User: What surface does this nanobody cover on its target, a Sel1 repeat family protein from Rhodanobacteraceae?

Target: MNMKIEEAREKLESACLLYETGERTKSVHLFLEAARLGNIQAQVNLANIYDEGDGLRKNFEKARFWYKKATSSGSAEAAYNLGISYKNRKNVRWSAYWLSIAQAMGDEDAKEQLRNLKKLAK

Starting nanobody: QVQLQESGGGLVQPGGSLRLSCAASGFIFSLSAMSWVRQAPGEGREWVSGISLMDYTTDYADSVKGRFTIARDNVKNTLYLLMDSLKSDDTAVYYCAKGRQIMQFRNVEHLSSWGQGTQVTVSS

Structure prediction before any mutation:
């Protein structure tokens, strides 16, 4: 058993418990530890937290960093979420780019979002 | 690739019961939030019930509270919806879905990776 993989999973579990009980700041520290150990779910959730400002100040640059890292490791969900993040910031070009990556990785919801972006661009 | 497959739907009389199943693969099932969503003909998708990672929290739409029970088997990677006291208003296609974030599952916009659905029809 790879001890690094299991350690990351344990930290993710602890982070999720802290998050659910309202200990958001402590949860961020554990998400970060799990993300640094390579846990993709932790990377996506950490990116979401930075993007939304959930328990800390919003930080799109950190959100983007972790979304990109998770995407490079195979997370279609990270690419989708980054695409939505750009859409919410009115950046249609980057939104379409990342949603297209998510679609290519098998995210069927990205397909619908791309159709909606085409309507907006018209 | 996340894959979800619903089963267990069917035709049932008012007051009857059904148990829906959703077989899951392609992700760490126990560490994911999961939900049931339904769509009646001509309606939008309605969130029905959800369960958090590791089963810490379950929640239900008001329309089904007290009649439906969500559960899952983390060994078999299967999500369940036990539906009791069924009404004609419960007639819909039922989908299972994975939360986009580990802990957010109470809204259709927080869900992804939809199955093909299973039809539940409640009529006398």
């Amino acid at each position: 058993m790879n001890m690094k993989i299991e350690e990351a999973r344990e930290k993710l579990e602890s982070a999720c418990l802290l998050y659910e009980t309202g200990e958001r700041t402590k949860s961020v520290h554990l998400f970060l530890e799990a993300a640094r150990l390579g846990n993709i779910q932790a990377q996506v959730n950490l990116a979401n937290i930075y993007d939304e400002g959930d328990g800390l100040r919003k930080n799109f640059e950190k959100a983007r960093f972790w979304y990109k890292k998770a995407t490079s490791s195979g997370s279609a969900e990270a690419a989708y979420n980054l695409g939505i993040s750009y859409k919410n910031r009115k950046n249609v070009r980057w939104s379409a780019y990342w949603l297209s990556i998510a679609q290519a990785m098998g995210d069927e919801d990205a397909k619908e979002q791309l159709r909606n972006l085409k309507k907006l661009a018209k | 690739q996340v894959q979800l497959q619903e089963s267990g739907g069917g035709l049932v009389q008012p007051g009857g019961s059904l148990r829906l199943s959703c077989a899951a693969s392609g992700f760490i099932f126990s560490l994911s939030a999961m939900s049931w969503v339904r769509q009646a003909p001509g309606e939008g998708r309605e969130w029905v019930s959800g369960i958090s990672l590791m089963d810490y929290t379950t929640d239900y739409a008001d329309s089904v509270k007290g009649r439906f029970t969500i559960a899952r088997d983390n060994v078999k990677n299967t999500l369940y919806l036990l539906m009791d006291s069924l009404k004609s208003d419960d007639t819909a296609v039922y989908y299972c879905a994975k939360g986009r974030q580990i802990m957010q599952f109470r809204n259709v916009e927080h869900l992804s990776s939809w199955g093909q659905g299973t039809q539940v029809t409640v009529s006398s």

Expert: It covers a mostly helical face. CDR1 and CDR2 lie along the target helix from R9 to E20, while CDR3 reaches across target Y19, N45 and N48 to an acidic patch of E77, D107 and D109. Numbering is sequential along each chain, with no antibody scheme. All structures and binding changes here come from computation, not measurement.

User: What does I102A do? In CDR3, I102 rests against target N45.

Expert: Computed binding goes down, and the variant cannot be placed reliably on the target. Alanine probably leaves empty space where the branched side chain sat. The start remains the baseline.

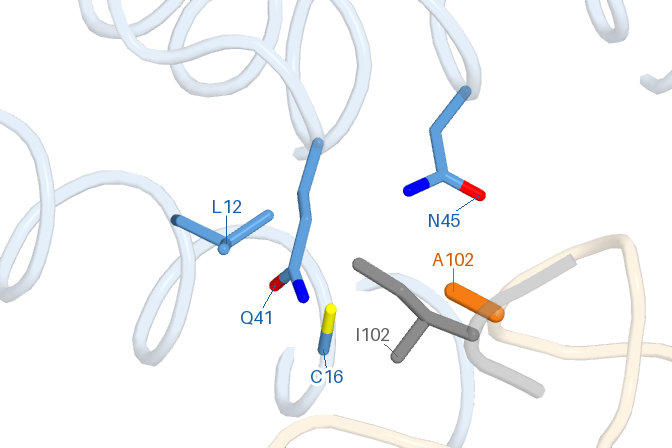
I102A near target L12, C16, Q41 and N45, with the old side chain gray, the new one orange and target residues blue. These views use one predicted model apiece and draw its polar contacts as dashes; the discussion ignores those that don't recur across predictions.

User: How about L53N with D55G, in CDR2? L53 lies against target C16, and D55 has no lasting contact.

Expert: Predicted affinity rises, making this the baseline. N53 only grazes target C16 and E20, but the G55 and Y56 backbones now hydrogen-bond to E20. Binder M54 also meets E20 and Y56 meets target T21, while K98 loses its salt bridge to target E77. Glycine may let the loop curl around E20 while removing a repelling charge, though this variant cannot separate the two edits.

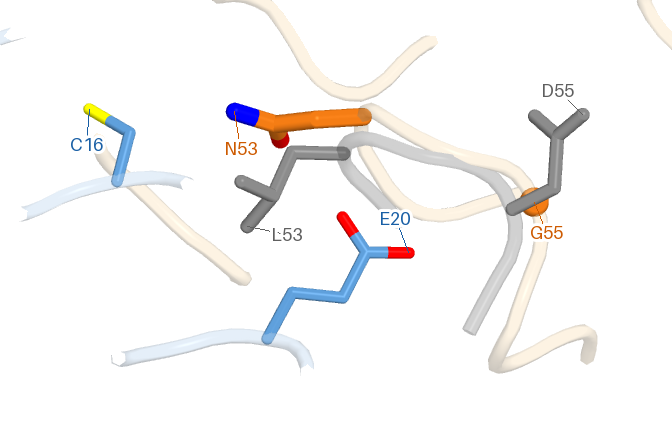
L53N and D55G beside target C16 and E20, with the old binder laid onto the new pose.

User: And M54Y with K98Y? M54 in CDR2 touches target E20 and hydrogen-bonds to it through the backbone; K98 in CDR3 currently has no steady partner.

Expert: The pair is predicted to bind far more weakly. Y54 keeps the backbone bond and contacts target C16, L17 and E20, while Y98 finds no steady partner either. Binder S112 gains a hydrogen bond to target D109, but Q104 loses its hold on target N48. The rings may shift CDR3, but neither edit can be blamed alone.

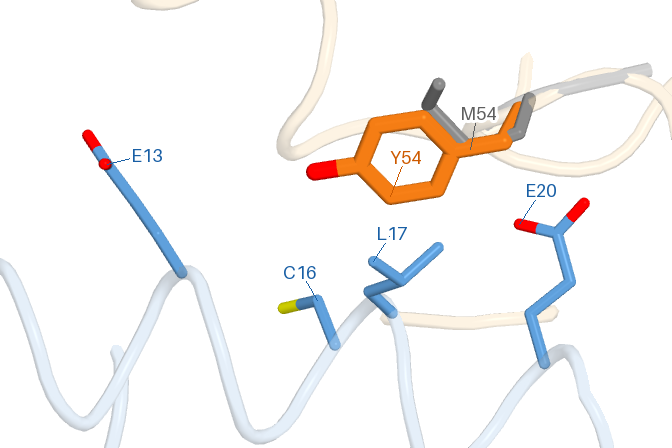
M54Y among target E13, C16, L17 and E20.

User: L111 in CDR3 only brushes target D109. What happens with L111K?

Expert: Computed binding drops sharply, with no dependable pose. A lysine near an acid looks attractive, and so slight a contact does not explain the loss. Perhaps leucine supports the fold of CDR3 itself.

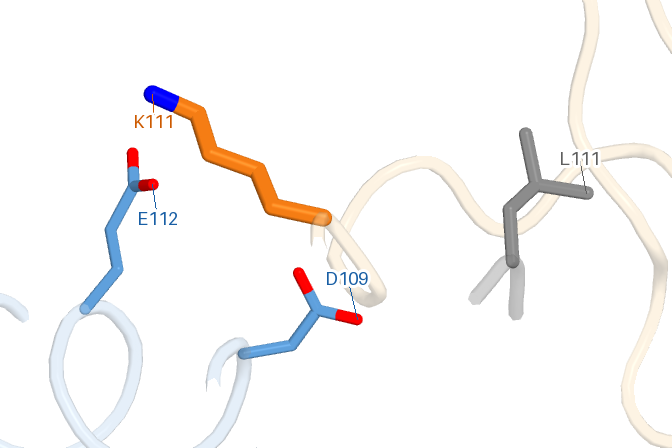
L111K near target D109 and E112, with the variant laid onto the earlier design's pose.

User: What about I102Y? In the baseline, I102 nestles among target C16, Y19, F31 and N45, with a backbone hydrogen bond to N45.

Expert: This is expected to be a much weaker binder, and its placement is uncertain. Tyrosine is probably too large for the space isoleucine fills.

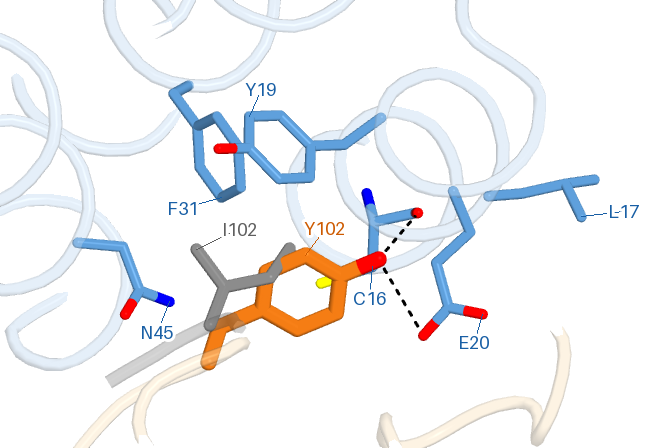
I102Y with target C16, L17, Y19, E20, F31 and N45.

User: R100 in CDR3 leans on target E77 and Y80 and forms salt bridges with D107 and D109. How does R100K fare?

Expert: Predicted affinity falls steeply, and no clear binding mode emerges. Lysine keeps the charge, so the site seems to need arginine's flat guanidinium group, which can engage several acids at once.

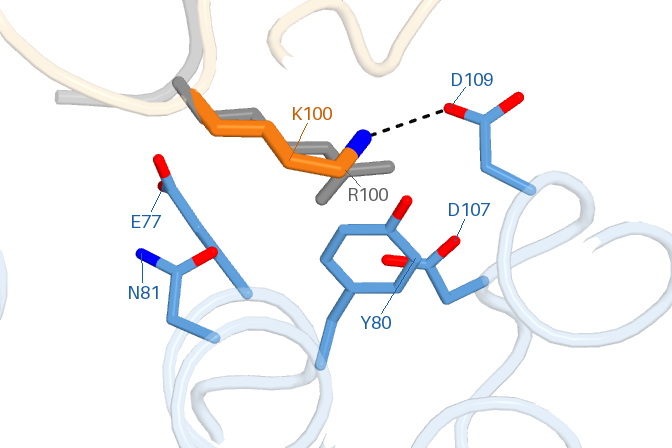
R100K with target E77, Y80, N81, D107 and D109.

User: And R100A, starting from those same contacts?

Expert: Computed binding again goes down a long way, without a trustworthy pose. Alanine offers neither charge nor reach, presumably leaving the acidic patch unpaired.

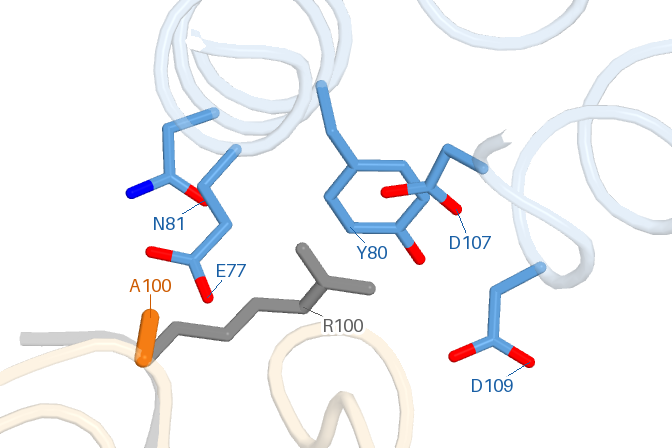
R100A with target E77, Y80, N81, D107 and D109.

User: What does M54R do, where methionine touches target E20 and bonds to it through the backbone?

Expert: The variant is predicted to bind much more weakly. Its position is unresolved, so contacts cannot explain why. Despite the nearby acid, this spot may suit a flexible, uncharged side chain.

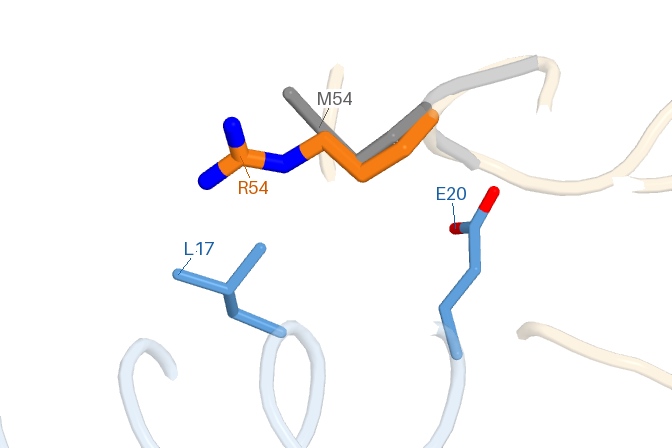
M54R near target L17 and E20, with the variant laid onto the earlier design's pose.

User: N53 just skims target C16 and E20. What if N53L restores the leucine?

Expert: Computed binding goes up, and this becomes the baseline. L53 sits against target C16, likely a better match for a nonpolar side chain. Binder L31 gains contact with target L12, M103 with target N48, and K98 regains its salt bridge to target E77, although Q104 lets go of N48. Only D55G now differs from the start, so the glycine earns credit for the earlier predicted gain.

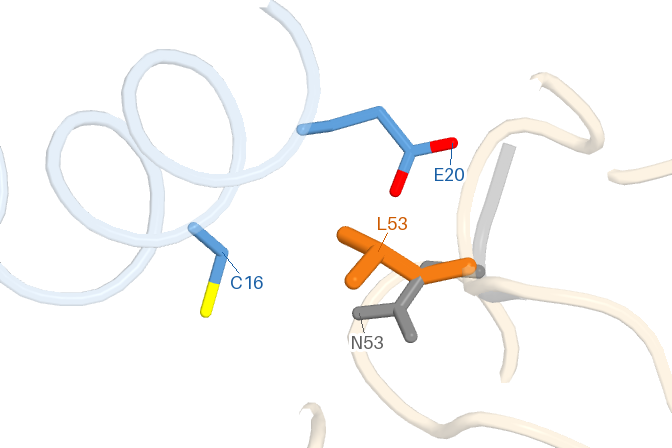
N53L beside target C16 and E20.

User: Y56 in CDR2 lies over target E20 and T21, its backbone bonded to E20. What about Y56R?

Expert: Predicted affinity is about unchanged, and the baseline keeps Y56. Arginine preserves those contacts and adds a hydrogen bond to the E20 backbone. The binder's main chain may matter more here than its side chain.

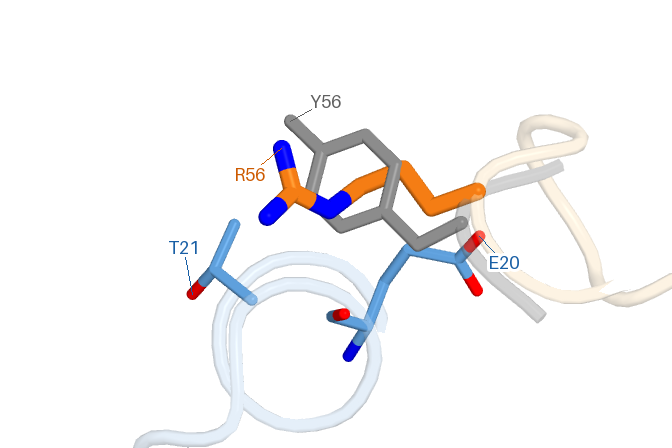
Y56R beside target E20 and T21.

User: How does L53K do, replacing the leucine against target C16?

Expert: It is expected to be a far weaker binder. K53 still meets C16 and adds a backbone bond to target E20, while binder S52, M54 and Y56 gain contacts along that helix. However, L31 in CDR1 loses target L12, E13 and C16. Accommodating the charge may pull CDR1 away, outweighing the local gains.

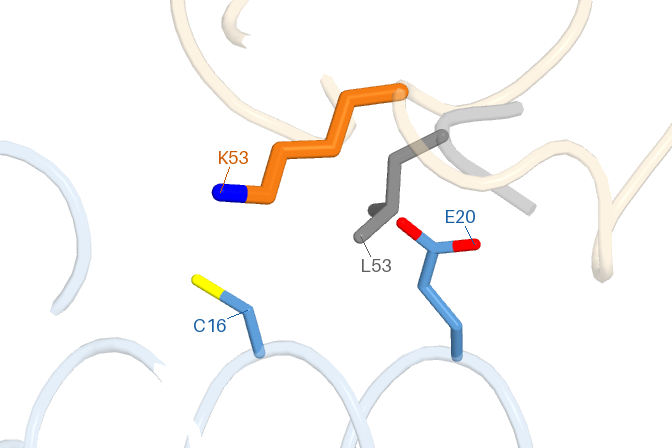
L53K beside target C16 and E20.

User: S112 in CDR3 sits at the fringe of target E77 and D109. What does S112T change?

Expert: Computed binding goes down, even though T112 hydrogen-bonds to D109. The contacts do not account for this; the extra methyl group might strain the loop.

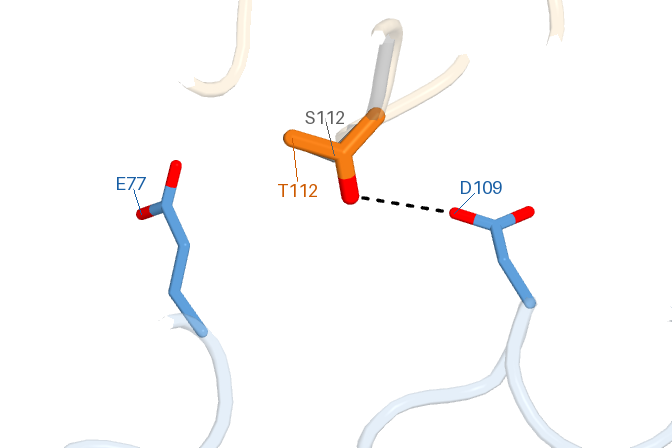
S112T near target E77 and D109.

User: And I102E? Here I102 contacts target Y19, F31 and N45, with its backbone bond to N45.

Expert: Predicted affinity falls heavily, and the complex has no reliable arrangement. Burying a carboxylate beside two aromatic rings probably costs too much in lost hydration.

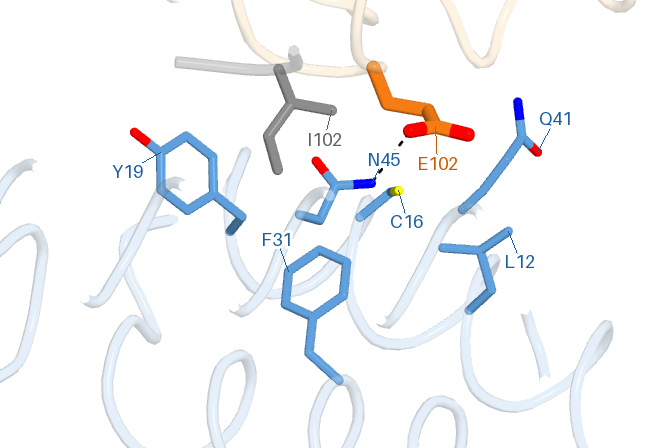
I102E among target L12, C16, Y19, F31, Q41 and N45.

User: What about R100Y with Q101Y in CDR3? R100 spans target E77, Y80, D107 and D109, while Q101 touches and hydrogen-bonds to target N48.

Expert: This variant is predicted to bind far more weakly, with no settled pose. Losing arginine could be enough, judging by the other edits at 100, so the effect of Y101 is unknown.

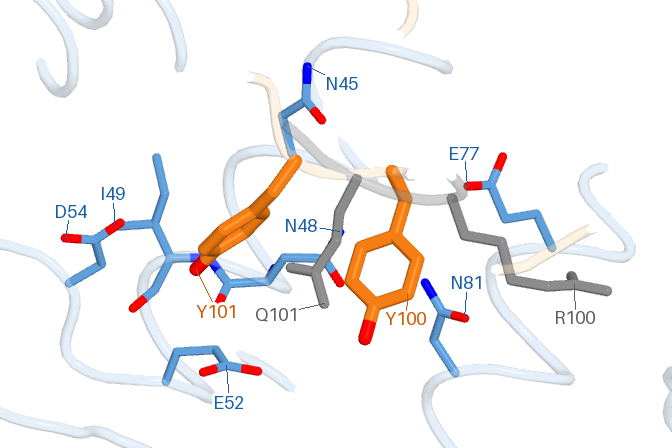
R100Y and Q101Y with target N45, N48, I49, E52, D54, E77 and N81.

User: What does Q101A alone do to that glutamine bonded to target N48?

Expert: It is predicted to bind more tightly and becomes the baseline. A101 still touches N48, without the hydrogen bond. Binder R100 gains a salt bridge to target E77, I102 reaches target I49, and the G55 backbone bonds to target E20, while Q104 loses target E52. A smaller residue probably lets its neighbors seat more closely.

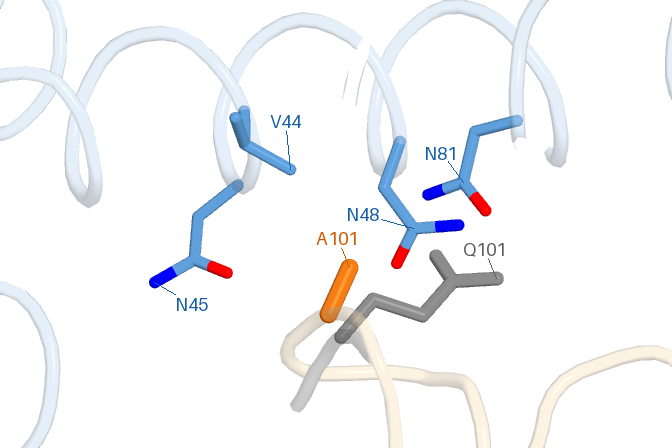
Q101A with target V44, N45, N48 and N81.

User: How about Y56R with E109D? Y56 contacts target E20 and T21. Binder E109, in CDR3, touches target I84, forms a salt bridge with K87 and bonds through its backbone to Y80.

Expert: Computed binding holds roughly level, so the baseline stays. R56 keeps the tyrosine's contacts. Binder D109 retains target Y80 and K87, trading I84 for a hydrogen bond to target Q113. Both edits seem tolerated, perhaps because the main polar links survive.

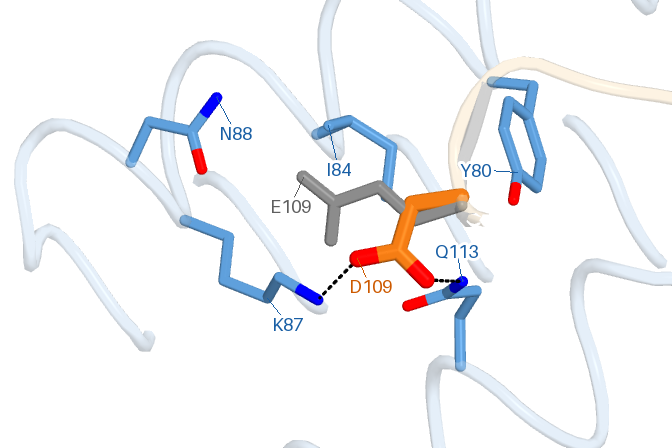
E109D with target Y80, I84, K87, N88 and Q113.

User: Which design is best overall?

Expert: The one carrying D55G and Q101A. It is expected to be a much stronger binder than the start, and its interface is modelled with confidence.

Final nanobody: QVQLQESGGGLVQPGGSLRLSCAASGFIFSLSAMSWVRQAPGEGREWVSGISLMGYTTDYADSVKGRFTIARDNVKNTLYLLMDSLKSDDTAVYYCAKGRAIMQFRNVEHLSSWGQGTQVTVSS

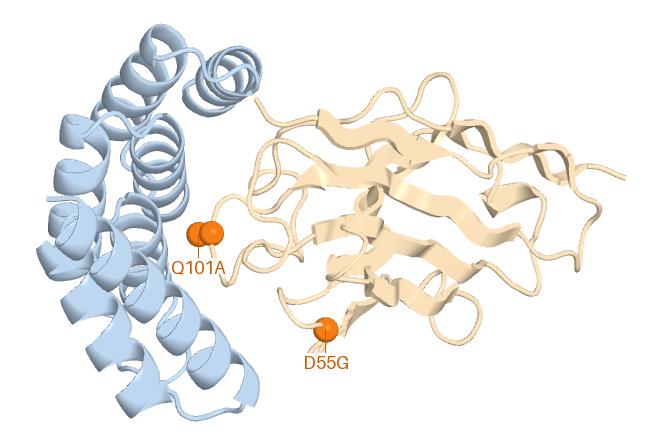
The whole final complex, with the target pale blue, the binder pale orange and the changes D55G and Q101A as orange spheres.

User: So what does this target want from a binder?

Expert: The predictions favor two CDR3 anchors: arginine at 100 for target E77, D107 and D109, and a medium-sized nonpolar residue, isoleucine, at 102 against target C16, Y19, F31 and I49. Between them, a small alanine is preferred to glutamine. In CDR2, they favor leucine at 53 against target C16, methionine at 54, and glycine at 55, with the backbone of 54 to 56 gripping target E20. Binder position 56 accepts tyrosine or arginine, and 109 appears to accept either acid.

They argue against replacing R100, against shrinking, enlarging or charging I102, against threonine at 112, and against positive charges at binder 53, 54 or 111. A nearby target acid or an extra hydrogen bond does not by itself raise predicted affinity.